# Refining a minibinder against an Acinetobacter restriction endonuclease

The starting design is a 63-residue minibinder with two strands and two helices. It sits with its second strand paired to a strand of the target, a restriction endonuclease from Acinetobacter, and its helices against the neighbouring helical surface.

Target sequence: MHMPNGYQISMLFQNFIRTNHDIIQANESEFDFLDRCAWPKAQHMRSLLEQCLNNYPVIEQPEIIARLKSGDPRQFTSTTFELLLHQYLINQNFTLSPHPELANDSAKRPDFLVTCPDGNQFYLEAICTSESDGKNDSTG

Starting design: MEITKLKDGLPLIRITIEEFDELLERFLNSKEDSSKHLKEFMAAYRELFPDGPFKDITKKYFK

Binder residues Pro11, Ile13, Ile15 and Ile17 form a ladder of backbone hydrogen bonds with target Tyr123, Glu125 and Ile127, and binder Arg14 adds a salt bridge to target Glu125. Nearby, binder Phe20 rests on a hydrophobic patch made of target Phe81, Leu84, Leu85 and Tyr88.

All structures and binding effects here come from computation rather than measurement. Each step is compared with the working design, the best one found up to that point.

## Step 1: p.Lys7Ala, p.Phe20Leu and p.Leu38Tyr

Built into the starting design, these changes are predicted to preserve binding. The smaller binder Leu20 keeps target Phe81 and Leu85 but gives up Leu84 and Tyr88, while binder position 38 switches from target Tyr88 to Leu84. Binder His37 also gains target Leu48, so gains may offset losses. The starting design stays in place.

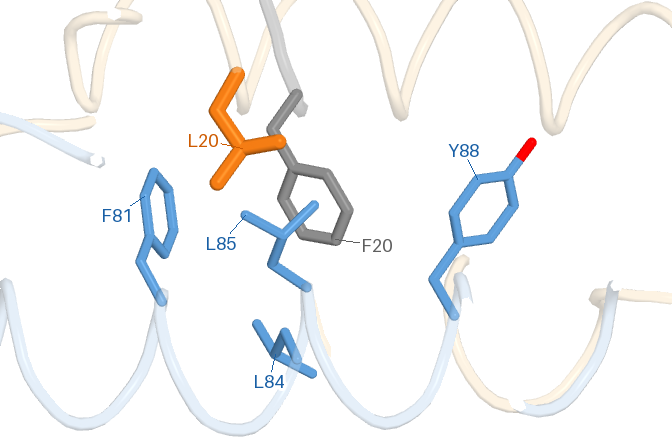
The p.Phe20Leu change, with the old side chain in gray, the new one in orange, and target Phe81, Leu84, Leu85 and Tyr88 in blue. Throughout, dashed lines are the polar contacts of just the one model drawn; some don't hold up in repeat predictions, and the text doesn't count them.

## Step 2: p.Ile15Arg

With p.Ile15Arg, the modelled binder appears to bind less tightly. Binder Ile15 pairs through its backbone with target Glu125 and Ile127, but the arginine variant cannot be placed reliably, so its contacts are unknown. A long, charged side chain plausibly suits these largely hydrophobic surroundings poorly. The change is dropped.

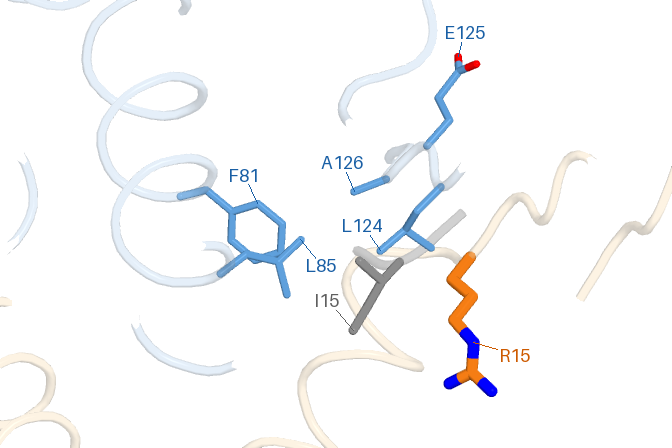
The p.Ile15Arg change beside target Phe81, Leu85, Leu124, Glu125 and Ala126.

## Step 3: p.Leu10Ile

The p.Leu10Ile variant is predicted to leave the binder about as able to bind. Isoleucine keeps leucine's contacts with target Gln121 and Tyr123 and adds Phe122, but binder Asp8 and Leu12 lose some packing. The trade seems even, and leucine stays.

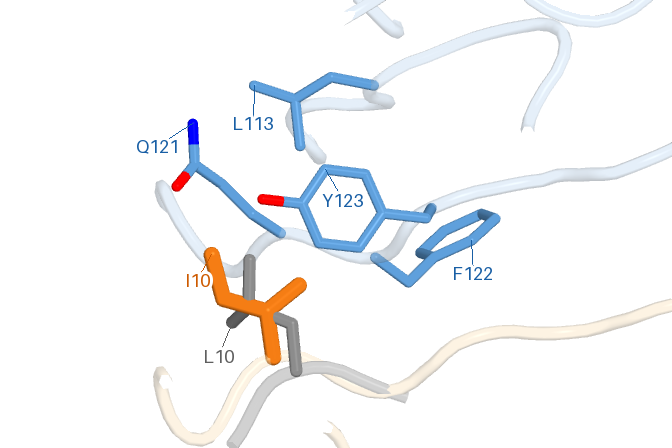
The p.Leu10Ile change with target Leu113, Gln121, Phe122 and Tyr123.

## Step 4: p.Ser34Leu and p.Phe54Tyr

With p.Ser34Leu and p.Phe54Tyr, the binder is expected to bind more tightly. Binder Ser34 only grazes target Gln92, whereas leucine lies against target Gln87 and Asn91: even polar residues offer surface for packing. Binder Tyr54 reaches target Thr77, where phenylalanine has no lasting partner, and the second helix gains contacts with target Met45 and Leu84. Either change could be responsible, and both enter the working design.

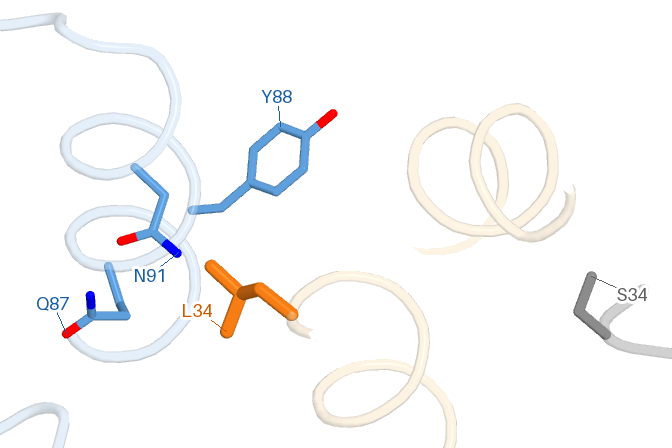
The p.Ser34Leu change near target Gln87, Tyr88 and Asn91, with the old binder laid onto the new pose.

## Step 5: p.Ser35Ala

For p.Ser35Ala, predicted affinity is similar to that of the working design. Binder Ser35 merely brushes target Tyr88, and alanine makes no consistent contact, suggesting that the hydroxyl contributes little. The change is not kept.

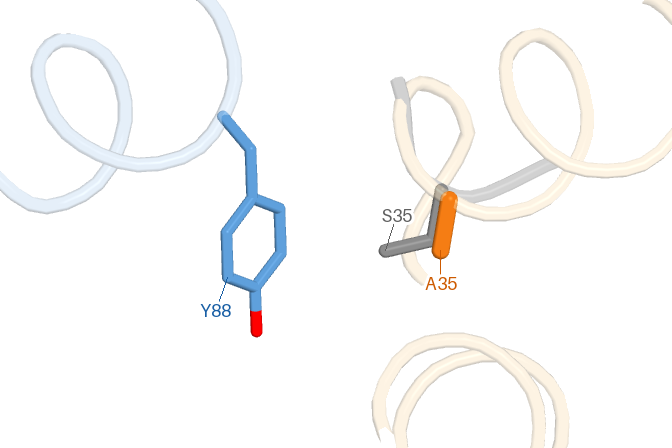
The p.Ser35Ala change beside target Tyr88.

## Step 6: p.His37Arg

Engineered into the working design, p.His37Arg tightens predicted binding. Histidine leans on target Met1, while arginine makes a backbone hydrogen bond with target His44 and another hydrogen bond to Gln51. Its length and hydrogen-bond donors probably suit this polar edge of the site. Binder Glu40 and Phe49 also gain packing, and the change is carried forward.

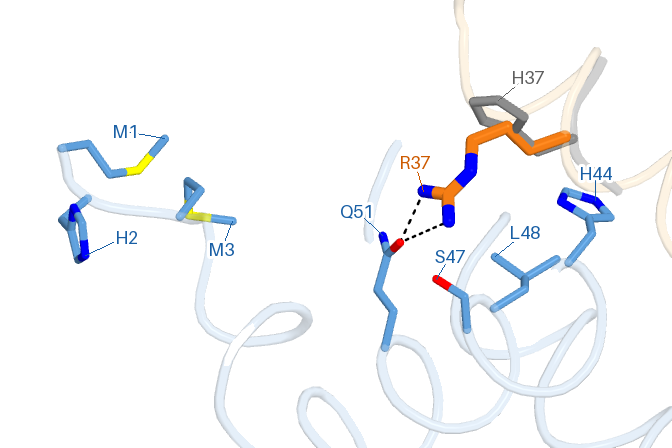
The p.His37Arg change among target residues including Met1, His44, Leu48 and Gln51.

## Step 7: p.Asp8Gly, p.Glu40Arg, p.Phe41Arg and p.Lys63Arg

With these four changes, the binder appears in the prediction to bind less tightly. Binder Phe41 nestles among target Met45, Leu48, Leu49 and Leu84. Arginine keeps only Leu48 of these, turning to target Ser47 and Gln51, and the pose shifts. Binder Gly8 also forfeits aspartate's hydrogen bond to target Tyr123. Binder position 40 still touches target His44, and position 63 remains unengaged. Putting a charge at a hydrophobic anchor is a likely cause, though it is not tested alone. All four are discarded.

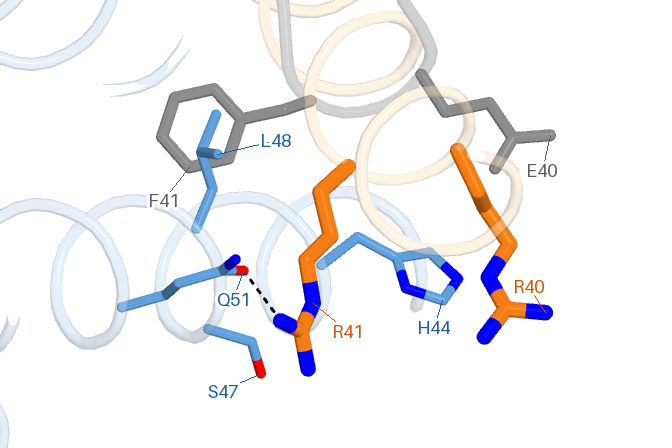
The p.Phe41Arg and p.Glu40Arg changes near target His44, Ser47, Leu48 and Gln51, with the old binder laid onto the new pose.

## Step 8: p.Leu10Lys, p.Ala44Leu and p.Pro53Glu

This variant is predicted to leave the binder less able to bind. Binder Lys10 adds target Leu113 to leucine's partners, binder Leu44 keeps target Lys41 and Met45, and binder position 53 moves from target Thr77 to Pro73 and Arg74. Meanwhile, binder Arg37 and Glu40 lose their hold on target His44. Extra bulk at binder position 44 may nudge the helix, but the other changes could matter as much. None is kept.

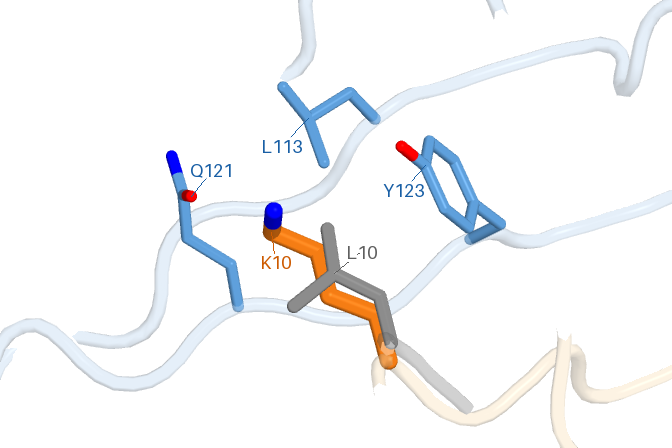
The p.Leu10Lys change with target Leu113, Gln121 and Tyr123.

## Step 9: p.Leu38Ile

With p.Leu38Ile, the binder is expected to bind more tightly. Both side chains touch target Leu84 and Tyr88, and the only new contact is between binder Phe49 and target Leu34. The local contacts do not explain the gain, although isoleucine's branching near the backbone may improve the fit. It joins the working design.

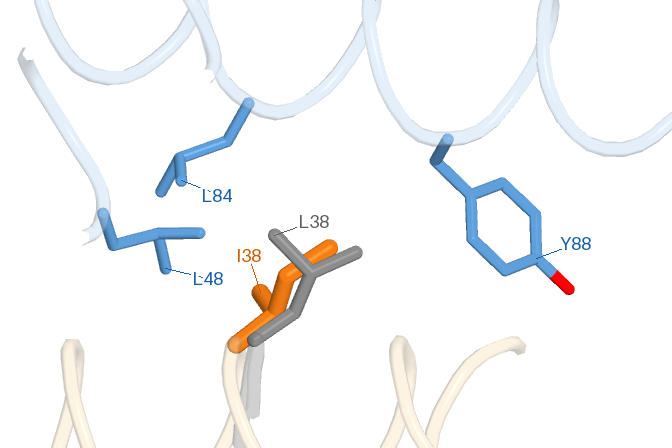
The p.Leu38Ile change against target Leu48, Leu84 and Tyr88.

## Step 10: p.Leu6Ala, p.Phe41Tyr, p.Tyr45Met and p.Leu48Ala

For this set, computed affinity is higher than the working design's. Binder Tyr41 loses target Thr80 but keeps a ring in the hydrophobic cluster. Binder Met45 retains the target's own Met45, giving up target Phe76 and a hydrogen bond to Thr77. Binder Ala48 holds target Phe33 and Trp39 while releasing Lys41 and Ala42, and binder Ala6 holds target Tyr123 while releasing Leu102.

Contacts mostly disappear, so they do not account for the result. Smaller side chains might let the helix settle more comfortably. All four changes are carried forward.

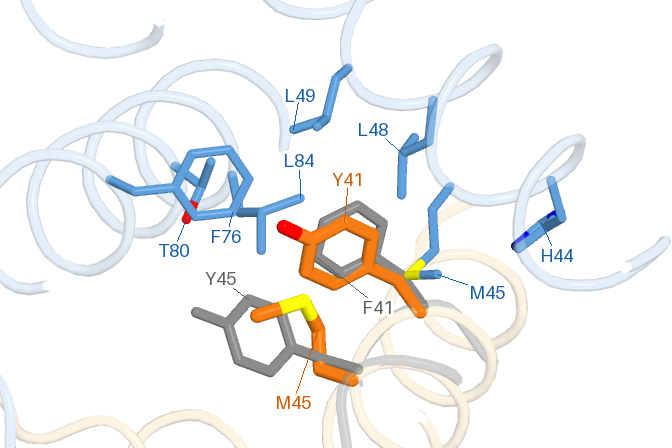
The p.Phe41Tyr and p.Tyr45Met changes among target residues including Met45, Leu48, Leu49, Phe76 and Leu84.

## Step 11: p.Ile13Val, p.Phe27Ser, p.Leu28Ile and p.Asp33Lys

Introduced together, these changes are predicted to preserve binding. Binder Val13, another branched residue suited to strands, keeps the backbone pairing and the contacts with target Phe122 and Leu124. Binder Ser27 hydrogen-bonds to target Tyr88, which phenylalanine only skims, but binder Leu34 and Ile38 lose that ring. Binder positions 28 and 33 have no stable partner either way. The working design is unchanged.

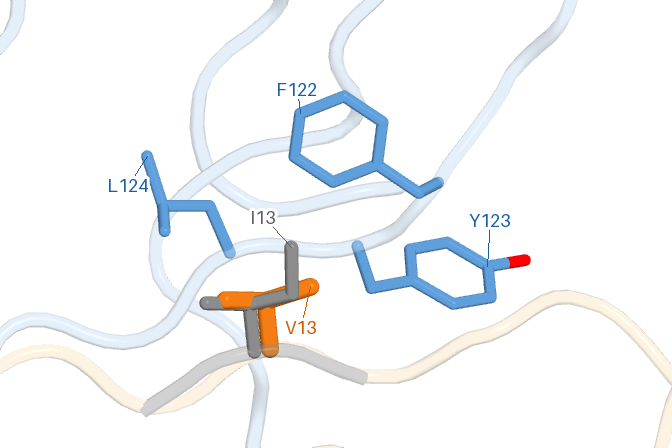
The p.Ile13Val change alongside target Phe122, Tyr123 and Leu124.

## Step 12: p.Phe27Ser, p.Asn29Lys and p.Glu32Asp

With this trio, the modelled binder appears to bind more tightly. Binder Ser27 again hydrogen-bonds to target Tyr88, with the same loss of neighbouring packing. Binder position 29 stays unengaged, and Asp32 loses glutamate's faint contact with target Gln92. Binder Ile15 trades target Leu85 for Leu124. Because serine also appears in the neutral step 11, its hydrogen bond cannot simply take the credit. All three changes are kept.

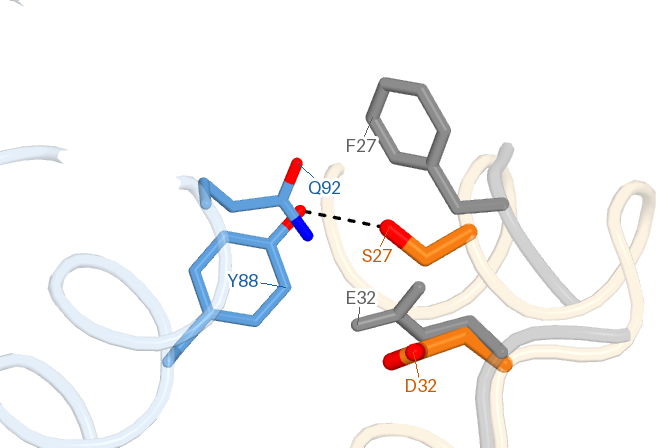
The p.Phe27Ser and p.Glu32Asp changes with target Tyr88 and Gln92.

## Step 13: p.Lys7Gln, p.Tyr41Phe, p.Glu47Arg and p.Phe49Tyr

This combination is predicted to leave the binder less able to bind. Binder Glu47 forms a salt bridge with target Lys41, and arginine puts a like charge there instead. Binder position 7 loses target Asn104, position 49 loses target Phe33, and position 41 regains target Thr80. Repulsion is a plausible explanation, though no variant isolates it. The set is dropped.

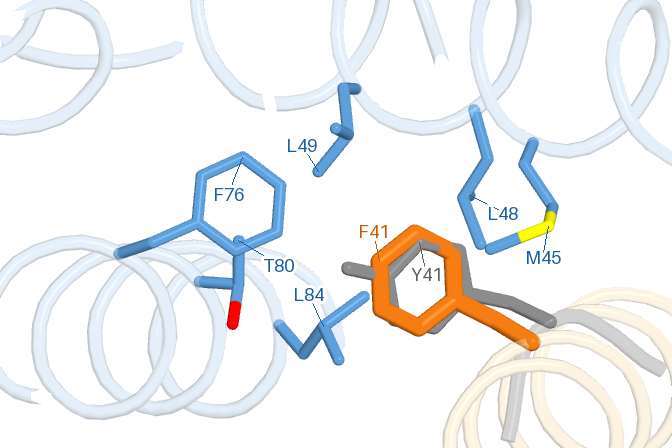
The p.Tyr41Phe change among target residues including Met45, Leu48, Leu49, Thr80 and Leu84.

## Step 14: p.Met42Phe and p.Thr58Ser

With p.Met42Phe and p.Thr58Ser, the binder is expected to bind about as tightly. Neither original residue engages the target steadily. Binder Phe42 just reaches target Leu84 and binder Ser58 finds no partner, so both seem peripheral. Neither is adopted.

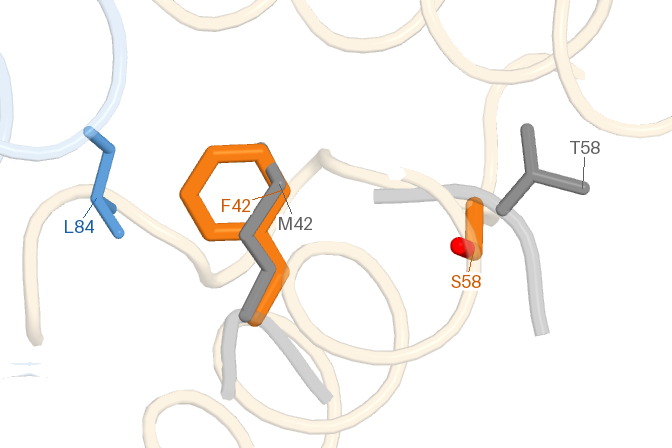
The p.Met42Phe and p.Thr58Ser changes with target Leu84.

## Step 15: p.Glu2Lys

For p.Glu2Lys, predicted affinity is close to the working design's. Neither side chain has a lasting contact with the target, which probably explains why this charge reversal is tolerated. Glutamate stays.

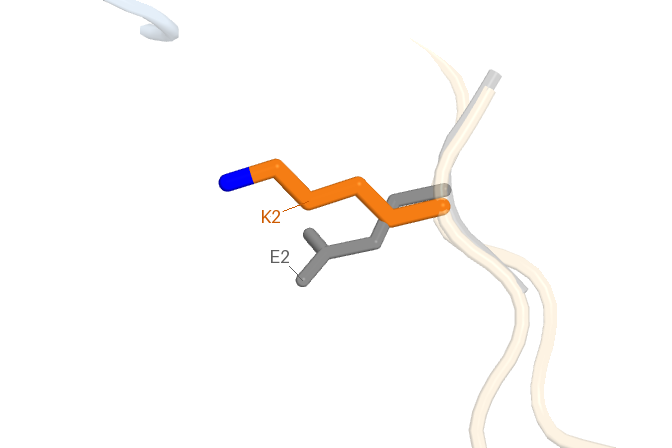
The p.Glu2Lys change, with no target residue near enough to draw.

## Step 16: p.Leu24Phe and p.Leu34Ala

Engineered into the working design, this pair greatly loosens predicted binding. Binder Phe24 still meets target Tyr88, but binder Ala34 keeps only target Asn91 and loses Gln87. Binder Ser27 loses its hydrogen bond to target Tyr88, and binder Ile15 parts from target Leu124. New hydrogen bonds elsewhere apparently fail to compensate. Crowding from the larger ring, a gap left by alanine, or both may be responsible. Neither change is kept.

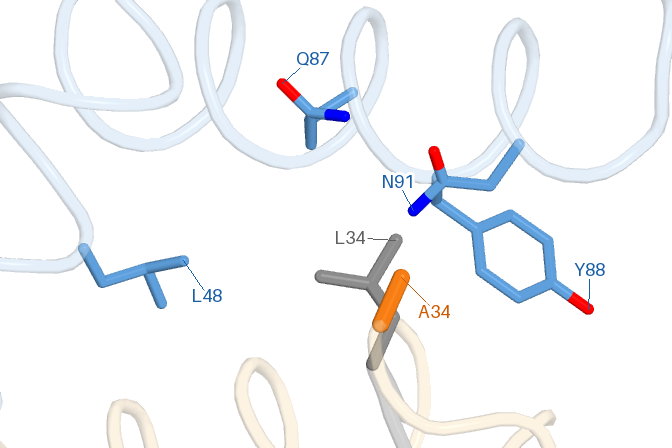
The p.Leu34Ala change near target Leu48, Gln87, Tyr88 and Asn91.

## The resulting design

The best design overall emerges from step 12 and carries the changes of steps 4, 6, 9, 10 and 12. Its predicted binding is far better than the starting design's, and its interface is modelled with confidence.

Final design: MEITKAKDGLPLIRITIEEFDELLERSLKSKDDLSKRIKEYMAAMREAFPDGPYKDITKKYFK

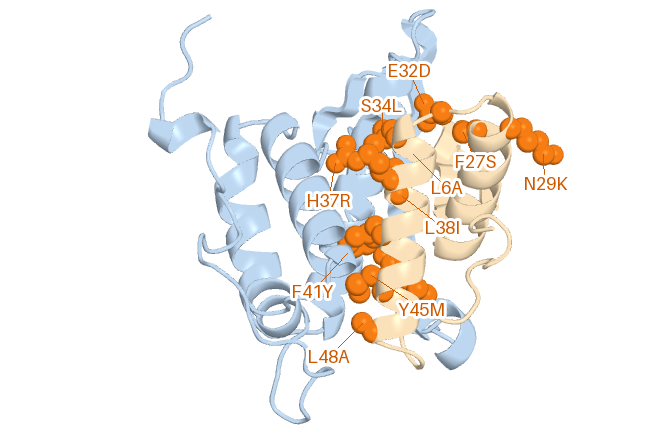
The whole final complex, with the target in pale blue, the binder in pale orange and side chains that differ from the start as orange spheres.

## What this target wants from a binder

The predictions favor a binder strand paired with target Tyr123 to Ile127, with branched hydrophobic residues at binder positions 13 and 15. They also favor covering the target's hydrophobic helical surface, here with binder Phe20, Leu24, Leu34, Ile38 and an aromatic ring at 41. Farther along, the best design uses alanine at binder positions 44 and 48 and methionine at 45, though these are tested only in groups.

Around that core, the favored polar pairings are binder Arg37 with target Gln51, binder Glu47 with target Lys41, binder Asp8 with target Tyr123 and, less certainly, binder Ser27 with target Tyr88.

The predictions disfavor arginine at binder position 15. Grouped changes also argue against arginine at binder positions 41 and 47, against combining Lys10, Leu44 and Glu53, and most strongly against enlarging Leu24 while trimming Leu34.